# Fitting a minibinder to a pyocin immunity protein

How do you grip a surface where greasy side chains sit among polar and charged ones? That is the problem posed by this site on a Pseudomonas pyocin immunity protein, which combines a patch of strands with neighboring loops.

The target: MKKGDIDKIVGFLGRPYAELAAENIFPEVEFSEIYPGSESVYILPEEGLGLDFLAENKVLKALHITLKETYEGTSVYKGELPEIFFPGMDQEMVLDLFGEPVSSGAPVLMPVPIGQTGGWAFYVYDDELFPGVLLQFQYAADMQVKTVVFALK

The starting 94-residue minibinder: MKKKKYTPEELEELIEEIAKKDSIEEAIELFEETDPDNYIEMFQFFLKFFPKYYDELAEAADEIKKSNPIYTENEIVALVFSYFKESVKKRRKQ

Predicted structure:
């Protein structure tokens, strides 16, 4: 993705795929699903970048950005990020930018391949440009950000 | 440890052979040695050849996805298989 593209996609949270596709940010891709008949479908327009939709109406629910490889086979996003995000950012920097989280989870050992995590932090991202967006950070064991999620409230 | 990546055709054949043996243990072992990029395809082939587990695994996937929105689809499948592995162990200790 090019500079500003992620910010634009976040602006489509709660809007149908057809509107997002009309922006020509990325080539049209086929929807995938975890299993036939799932309530959610998703697309992977680029490595480390996942878009999750309601299957019923194809409304965009969430955008996942993977910033760090934490196990073999992790797809990492290498395109342009919104101005305040960067590869290698950690919990200290997130706290400086966003303050105390609305809620958080402690580090836990998850099943293979996920393994040891650094926990997570949940924010209500109420920017004037993107009001009512939920923002979640997953930390790796070294407290660097592994995944950022923008989600519909 | 190096994870193996398979083509869709290879995965389908392997899981079908395992299903002919009715061996859940071999299916779980295959999943554990496989690159996460293959997890969605493996899950779908597993549901195809082990249809008696379809409702259980689909419900687990939905519940895990709702409870763990931070994880990718591949990671959700990994969690489903991990919990399924433990469920199978419990059934066999009965």
């Amino acid at each position: 993705m090019k500079k500003g593209d992620i910010d634009k996609i976040v602006g489509f949270l709660g809007r149908p795929y057809a509107e997002l596709a009309a922006e020509n940010i990325f080539p049209e891709v086929e929807f995938s699903e975890i299993y036939p008949g799932s309530e959610s479908v998703y697309i992977l327009p680029e490595e480390g970048l996942g878009l999750d939709f309601l299957a019923e109406n194809k409304v965009l629910k969430a955008l996942h950005i993977t910033l760090k490889e934490t196990y073999e086979g992790t797809s990492v996003y290498k395109g342009e990020l919104p101005e305040i995000f960067f590869p290698g950012m950690d919990q200290e920097m997130v706290l400086d930018l966003f303050g105390e989280p609305v809620s958080s989870g402690a580090p836990v050992l998850m099943p293979v391949p996920i393994g040891q995590t650094g926990g997570w932090a949940f924010y209500v991202y109420d920017d004037e440009l993107f009001p009512g967006v939920l923002l979640q950070f997953q930390y790796a064991a070294d407290m660097q950000v592994k995944t950022v999620v923008f989600a519909l409230k | 440890m190096k994870k193996k990546k398979y083509t869709p055709e290879e995965l389908e054949e392997l899981i079908e052979e395992i299903a002919k043996k009715d061996s859940i243990e071999e299916a779980i072992e295959l999943f554990e040695e496989t690159d996460p990029d293959n997890y969605i395809e493996m899950f779908q082939f597993f549901l195809k050849f082990f249809p008696k587990y379809y409702d259980e695994l689909a419900e687990a996937a939905d519940e895990i996805k709702k409870s763990n929105p931070i994880y990718t689809e591949n990671e959700i499948v990994a969690l489903v298989f991990s919990y399924f592995k433990e469920s199978v162990k419990k059934r066999r200790k009965q």

Every structure and binding outcome here is computed, not measured. Each variant carries a binder substitution and is compared with the template, the best design so far, which changes only when a variant beats it.

## Beside the target's Ile34 and Tyr35

Quick sanity check on V77Y: predicted gain, loss, or wash?

Result: A large loss. Val77, in binder helix 5, only grazes the target's Ile34, and with tyrosine no reliable binding mode emerges. There may be no room for a ring.

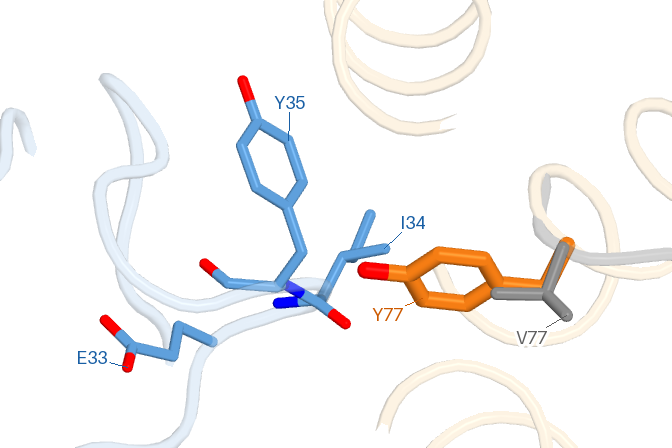
V77Y overlaid on the template's pose near target Glu33, Ile34 and Tyr35, with the old side chain gray, the new one orange and target residues blue. Each close-up shows one of several predicted models, with close polar atoms joined by dashes; some don't hold up in repeat predictions, and the text doesn't count them.

Does L47D compromise predicted recognition of the target?

Result: Yes, severely. Leu47, in binder helix 3, rests against the target's Tyr35, while the aspartate variant cannot be placed with confidence. Burying a charge against that ring is probably costly.

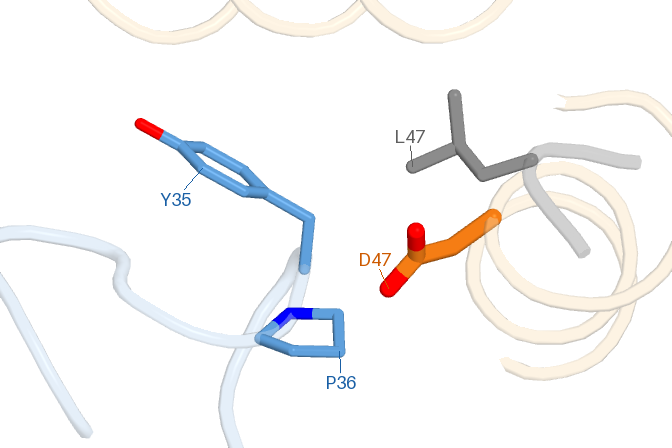
L47D overlaid on the template's pose beside target Tyr35 and Pro36.

## The binder loop over the strands

Is I70K a predicted improvement or regression?

Result: Neither; it performs on par. The binder's Ile70 lies across target Gln136, Gln138, Thr147 and Val149. Lysine keeps the glutamines and trades the others for Trp120, so its long hydrocarbon stem may be an adequate substitute in this pose.

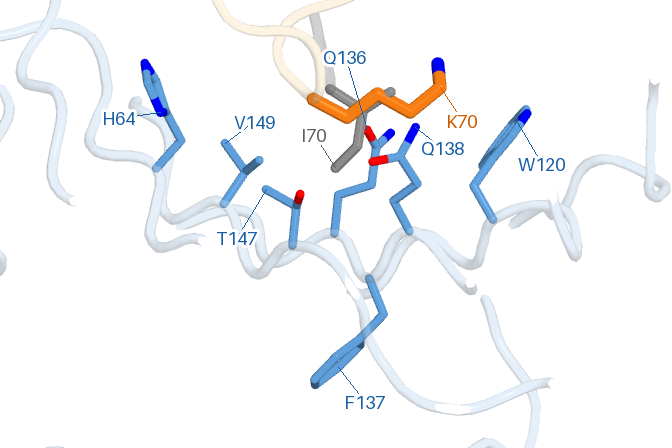
I70K among target residues including Trp120, Gln136, Gln138 and Val149.

And I70N: gain, loss, or wash in the model?

Result: A loss. Asparagine hydrogen-bonds to target Gln136 but gives up Thr147 and Val149 without reaching Trp120. The new bond apparently cannot repay the lost packing.

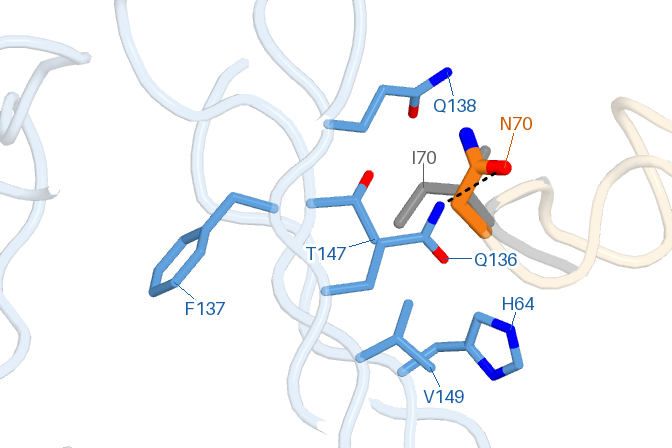
I70N near target Gln136, Gln138, Thr147 and Val149.

## The flanking helices

Is E75V expected to compromise recognition?

Result: Yes, badly. Glu75, in binder helix 5, forms a salt bridge with target Lys146, hydrogen-bonds to target Tyr71, and leans on that ring and Ile114. Valine can make neither polar interaction, which may be why its placement is uncertain.

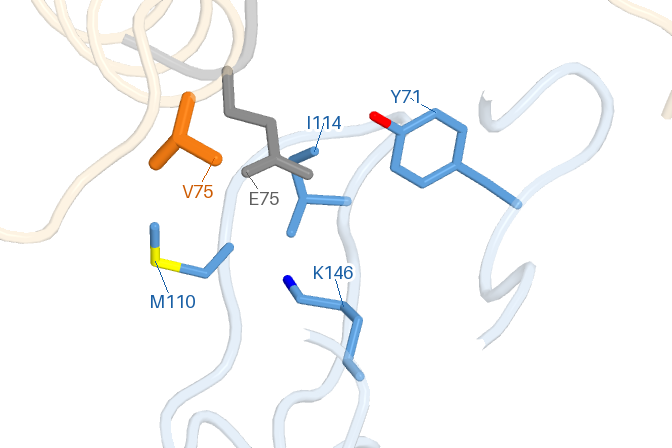
E75V with target Tyr71, Met110, Ile114 and Lys146.

For modelled binding, is D62G a step forward or back?

Result: A step back. Asp62, in binder helix 4, touches and hydrogen-bonds to target Tyr35, despite the like charge of target Glu39 nearby. Glycine hardly reaches the ring, and binder Tyr54 loses it too. Glycine's flexibility may also loosen the helix.

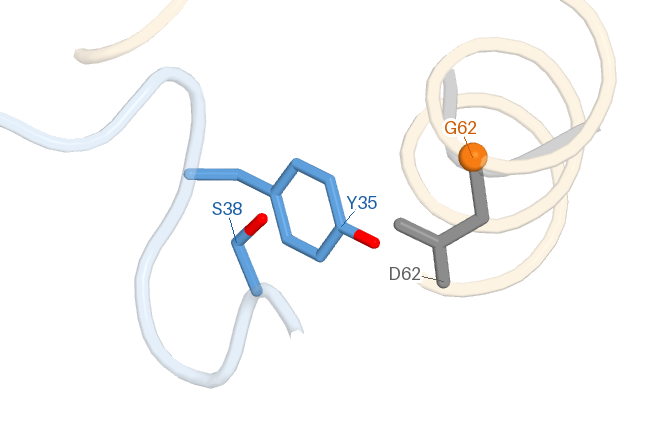
D62G beside target Tyr35 and Ser38.

Quick check on E75Y: computed gain, loss, or wash?

Result: A large loss, with no dependable docking arrangement. Tyrosine offers bulk and a hydroxyl but, like valine, lacks glutamate's charge. The salt bridge to target Lys146 is a plausible common cause.

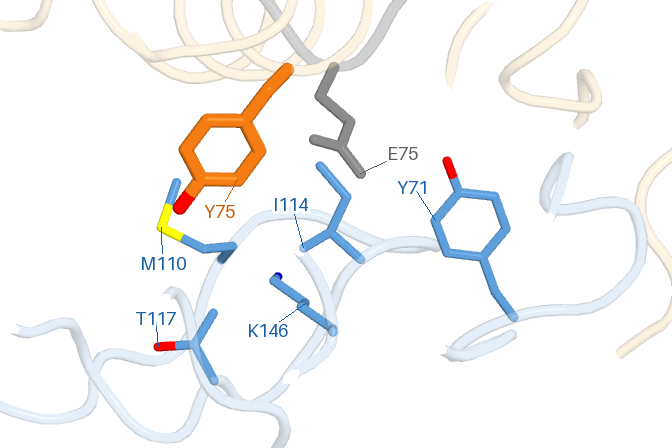
E75Y near target Tyr71, Ile114 and Lys146.

## Around the rim of the site

Does P69H compromise modelled recognition?

Result: No, recognition is essentially unaffected. The binder loop's Pro69 makes a backbone hydrogen bond to target His64. Histidine instead meets Trp120 and Gln138, hydrogen-bonding to the latter, while binder Ala61 and Asp62 lose packing against target Tyr35. The changes seem to cancel.

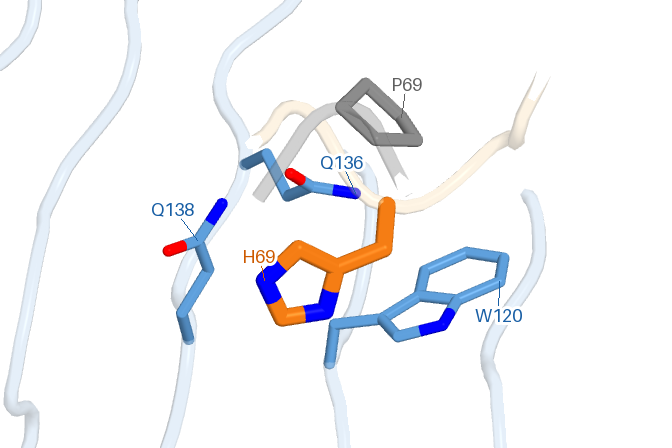
P69H near target Trp120, Gln136 and Gln138, with the old binder overlaid on the new pose.

Is Q44S predicted to be an improvement or a regression?

Result: A steep regression. From binder helix 3, Gln44 hydrogen-bonds to the backbone of target Glu33 and Ile34. Serine is likely too short to span that gap, and the complex becomes uncertain.

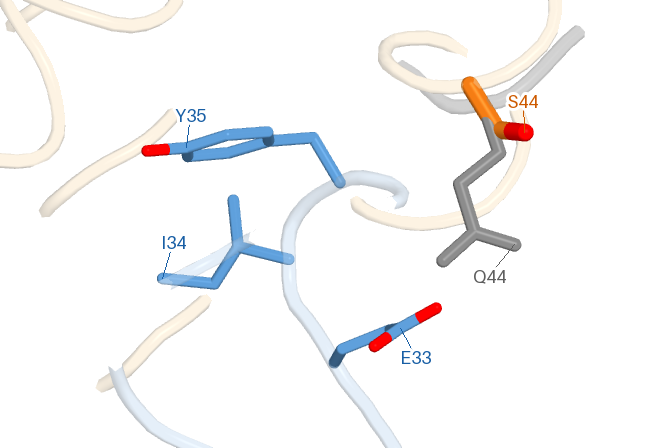
Q44S opposite target Glu33, Ile34 and Tyr35.

What is the forecast for Y39F: gain, loss, or wash?

Result: A loss. Tyr39, in binder helix 3, sits against target Pro113, which phenylalanine only brushes. Binder Glu75 also loses its hydrogen bond to target Tyr71. Removing the hydroxyl seems to have distant effects, though the contacts do not show how.

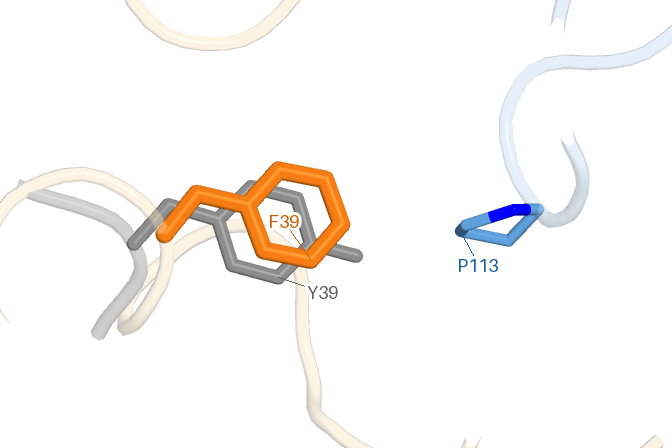
Y39F next to target Pro113.

Should we expect L79F to compromise recognition?

Result: Yes, severely. Leu79, in binder helix 5, nestles among target Met110, Pro111 and Ile114. Phenylalanine is also hydrophobic but yields no trustworthy complex, suggesting that shape matters here.

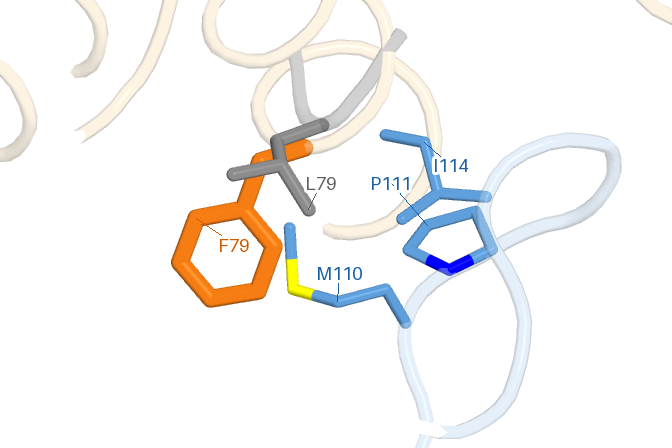
L79F against target Met110, Pro111 and Ile114.

## Between Ile34 and the strands

In predicted binding, does E73A improve on the template or fall behind?

Result: It falls behind. Glu73, early in binder helix 5, contacts target Ile34 and Tyr42 near the similarly charged Asp52. Alanine keeps both contacts and removes the charge, but binder Tyr39, Lys65 and Tyr71 lose packing elsewhere. Relieving repulsion is apparently not enough.

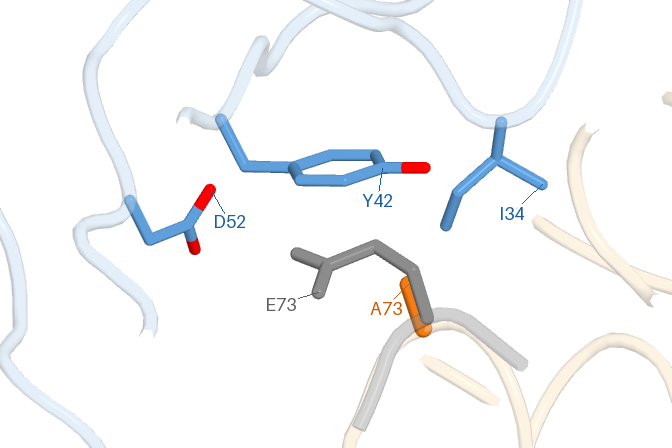
E73A with target Ile34, Tyr42 and Asp52.

Quick check on P69A: modelled gain, loss, or wash?

Result: A loss. Like histidine, alanine exchanges the bond to target His64 for contact with Trp120, and packing against target Tyr35 thins. It lacks histidine's interactions with Gln138, which may leave those costs unpaid.

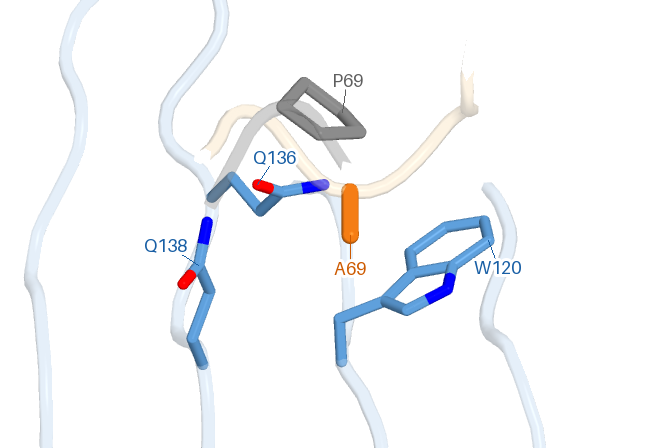
P69A near target Trp120, Gln136 and Gln138, with the old binder overlaid on the new pose.

Does F43H compromise recognition in the prediction?

Result: Yes, recognition suffers. Phe43, in binder helix 3, covers target Ile34 and Tyr35. Histidine holds no lasting contact, the binder shifts, and its Tyr39, Ile40 and Leu47 lose their packing. A polar ring probably suits this greasy spot poorly.

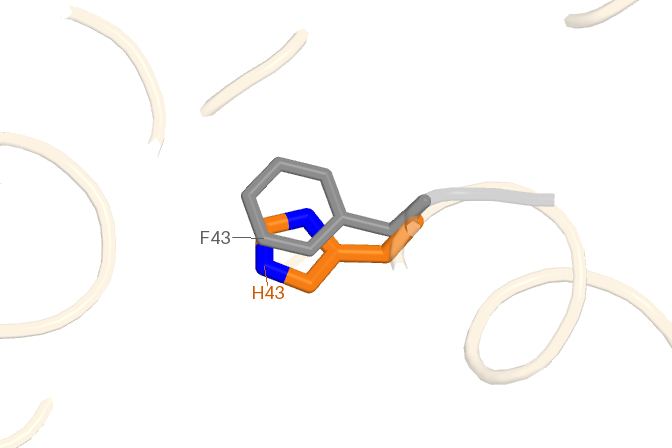
F43H with the old binder overlaid on the new pose and no target residue close enough to draw.

Is E73P a computed improvement or regression?

Result: An improvement, and it becomes the template. Proline keeps glutamate's contacts with target Ile34 and Tyr42 without the charge near Asp52. Binder Asn68 gains target Trp120, while binder Lys65 swaps its Asp52 salt bridge for hydrogen bonds to Ser38 and Ser40. Since alanine also removes the charge, proline's rigid ring likely matters, perhaps by bracing the start of the helix.

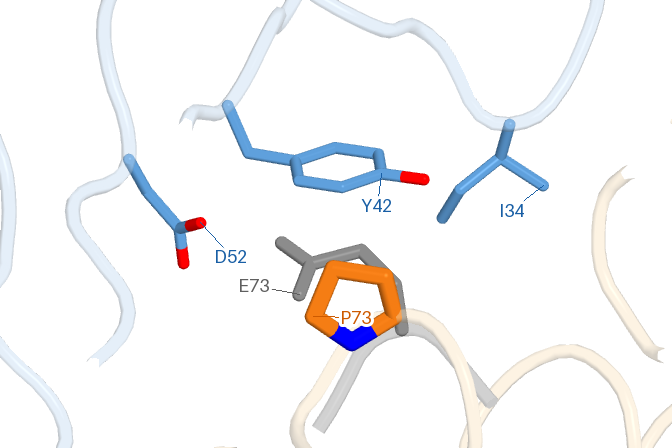
E73P with target Ile34, Tyr42 and Asp52.

On this template, is F43L a predicted gain, loss, or wash?

Result: A gain, so the template now carries F43L/E73P. Leucine keeps phenylalanine's contact with target Ile34 but releases Tyr35. Binder Asp37 gains a hydrogen bond to target Ser75, binder Tyr54 settles against target Pro36, and binder Lys65 recovers its salt bridge. A smaller side chain that, unlike histidine, stays nonpolar may let the helices seat better.

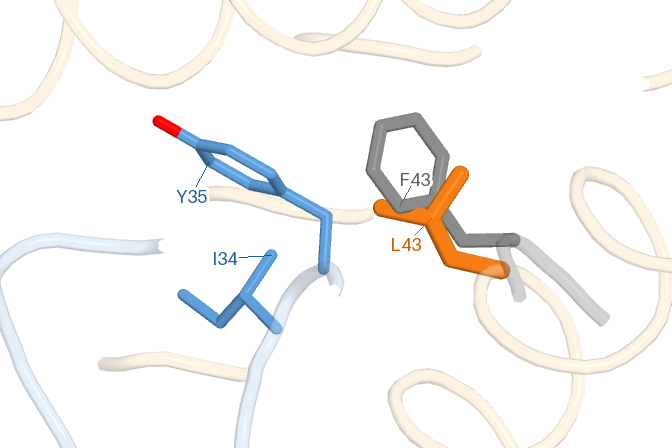
F43L beside target Ile34 and Tyr35.

## Across the face of the strands

Is K65M expected to compromise recognition?

Result: No, recognition stays about level. Lys65, in binder helix 4, bonds to target Tyr42 and Asp52 but sits near the positive Lys61. Methionine lies against target Ile34 instead. New packing and less repulsion plausibly offset the lost polar bonds.

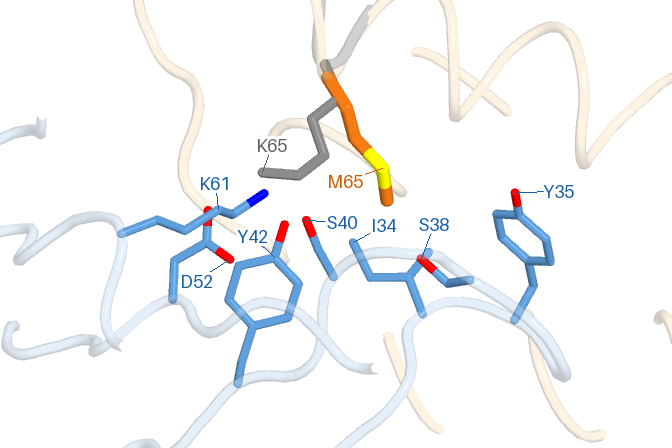
K65M among target residues including Ile34, Tyr42, Asp52 and Lys61.

On the F43L/E73P template, is I70K a predicted improvement or regression?

Result: A large regression. Binder Ile70 now contacts target His64, Phe122, Gln136 and Val149, with backbone hydrogen bonds to Gln136 and Gln138. Lysine again lies along Trp120 and the glutamines, forfeiting those bonds and the other contacts. The once neutral substitution probably hurts because isoleucine is now better seated.

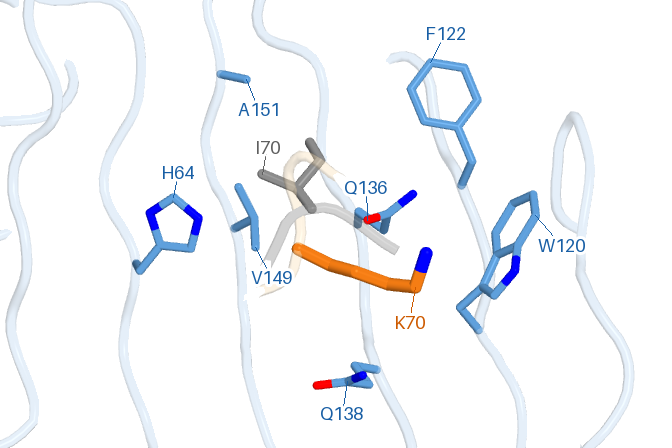
I70K among target residues including His64, Trp120, Phe122 and Val149.

## What the target wants

The best design is F43L/E73P, predicted to bind far better than the starting design, with a confidently modelled interface.

Its sequence: MKKKKYTPEELEELIEEIAKKDSIEEAIELFEETDPDNYIEMLQFFLKFFPKYYDELAEAADEIKKSNPIYTPNEIVALVFSYFKESVKKRRKQ

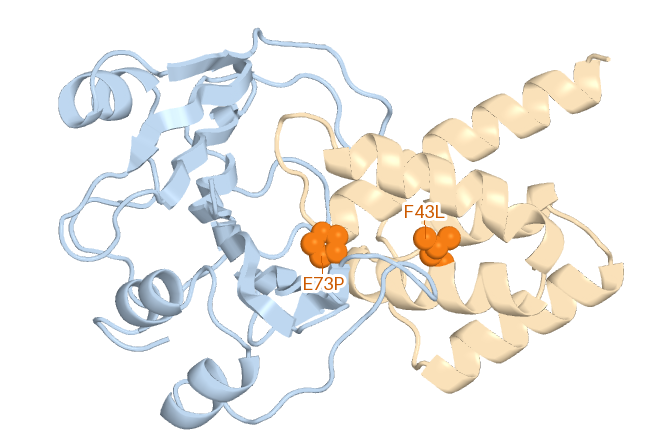
The whole complex, with the target pale blue, the binder pale orange and the side chains that differ from the start as orange spheres.

The predictions favor well-fitted nonpolar side chains on the binder: leucines at 43 and 47 against target Ile34 and Tyr35, isoleucine at 70 over Phe122 and Val149, proline at 73 against Ile34 and Tyr42, and leucine at 79 beside Met110, Pro111 and Ile114.

They also favor keeping particular polar groups: binder Gln44 for the target backbone at Glu33, Asp62 for target Tyr35, Glu75 for target Lys146, and the hydroxyl of binder Tyr39. There is some latitude for methionine at binder position 65 and, at least in the starting design, histidine at 69.

The predictions argue against bulky rings at binder positions 77 and 79, polar replacements at 43, 47 and 70, and trimming 44, 62, 69 or 73 to a very small residue. A substitution tolerated on one template needs checking again on the next.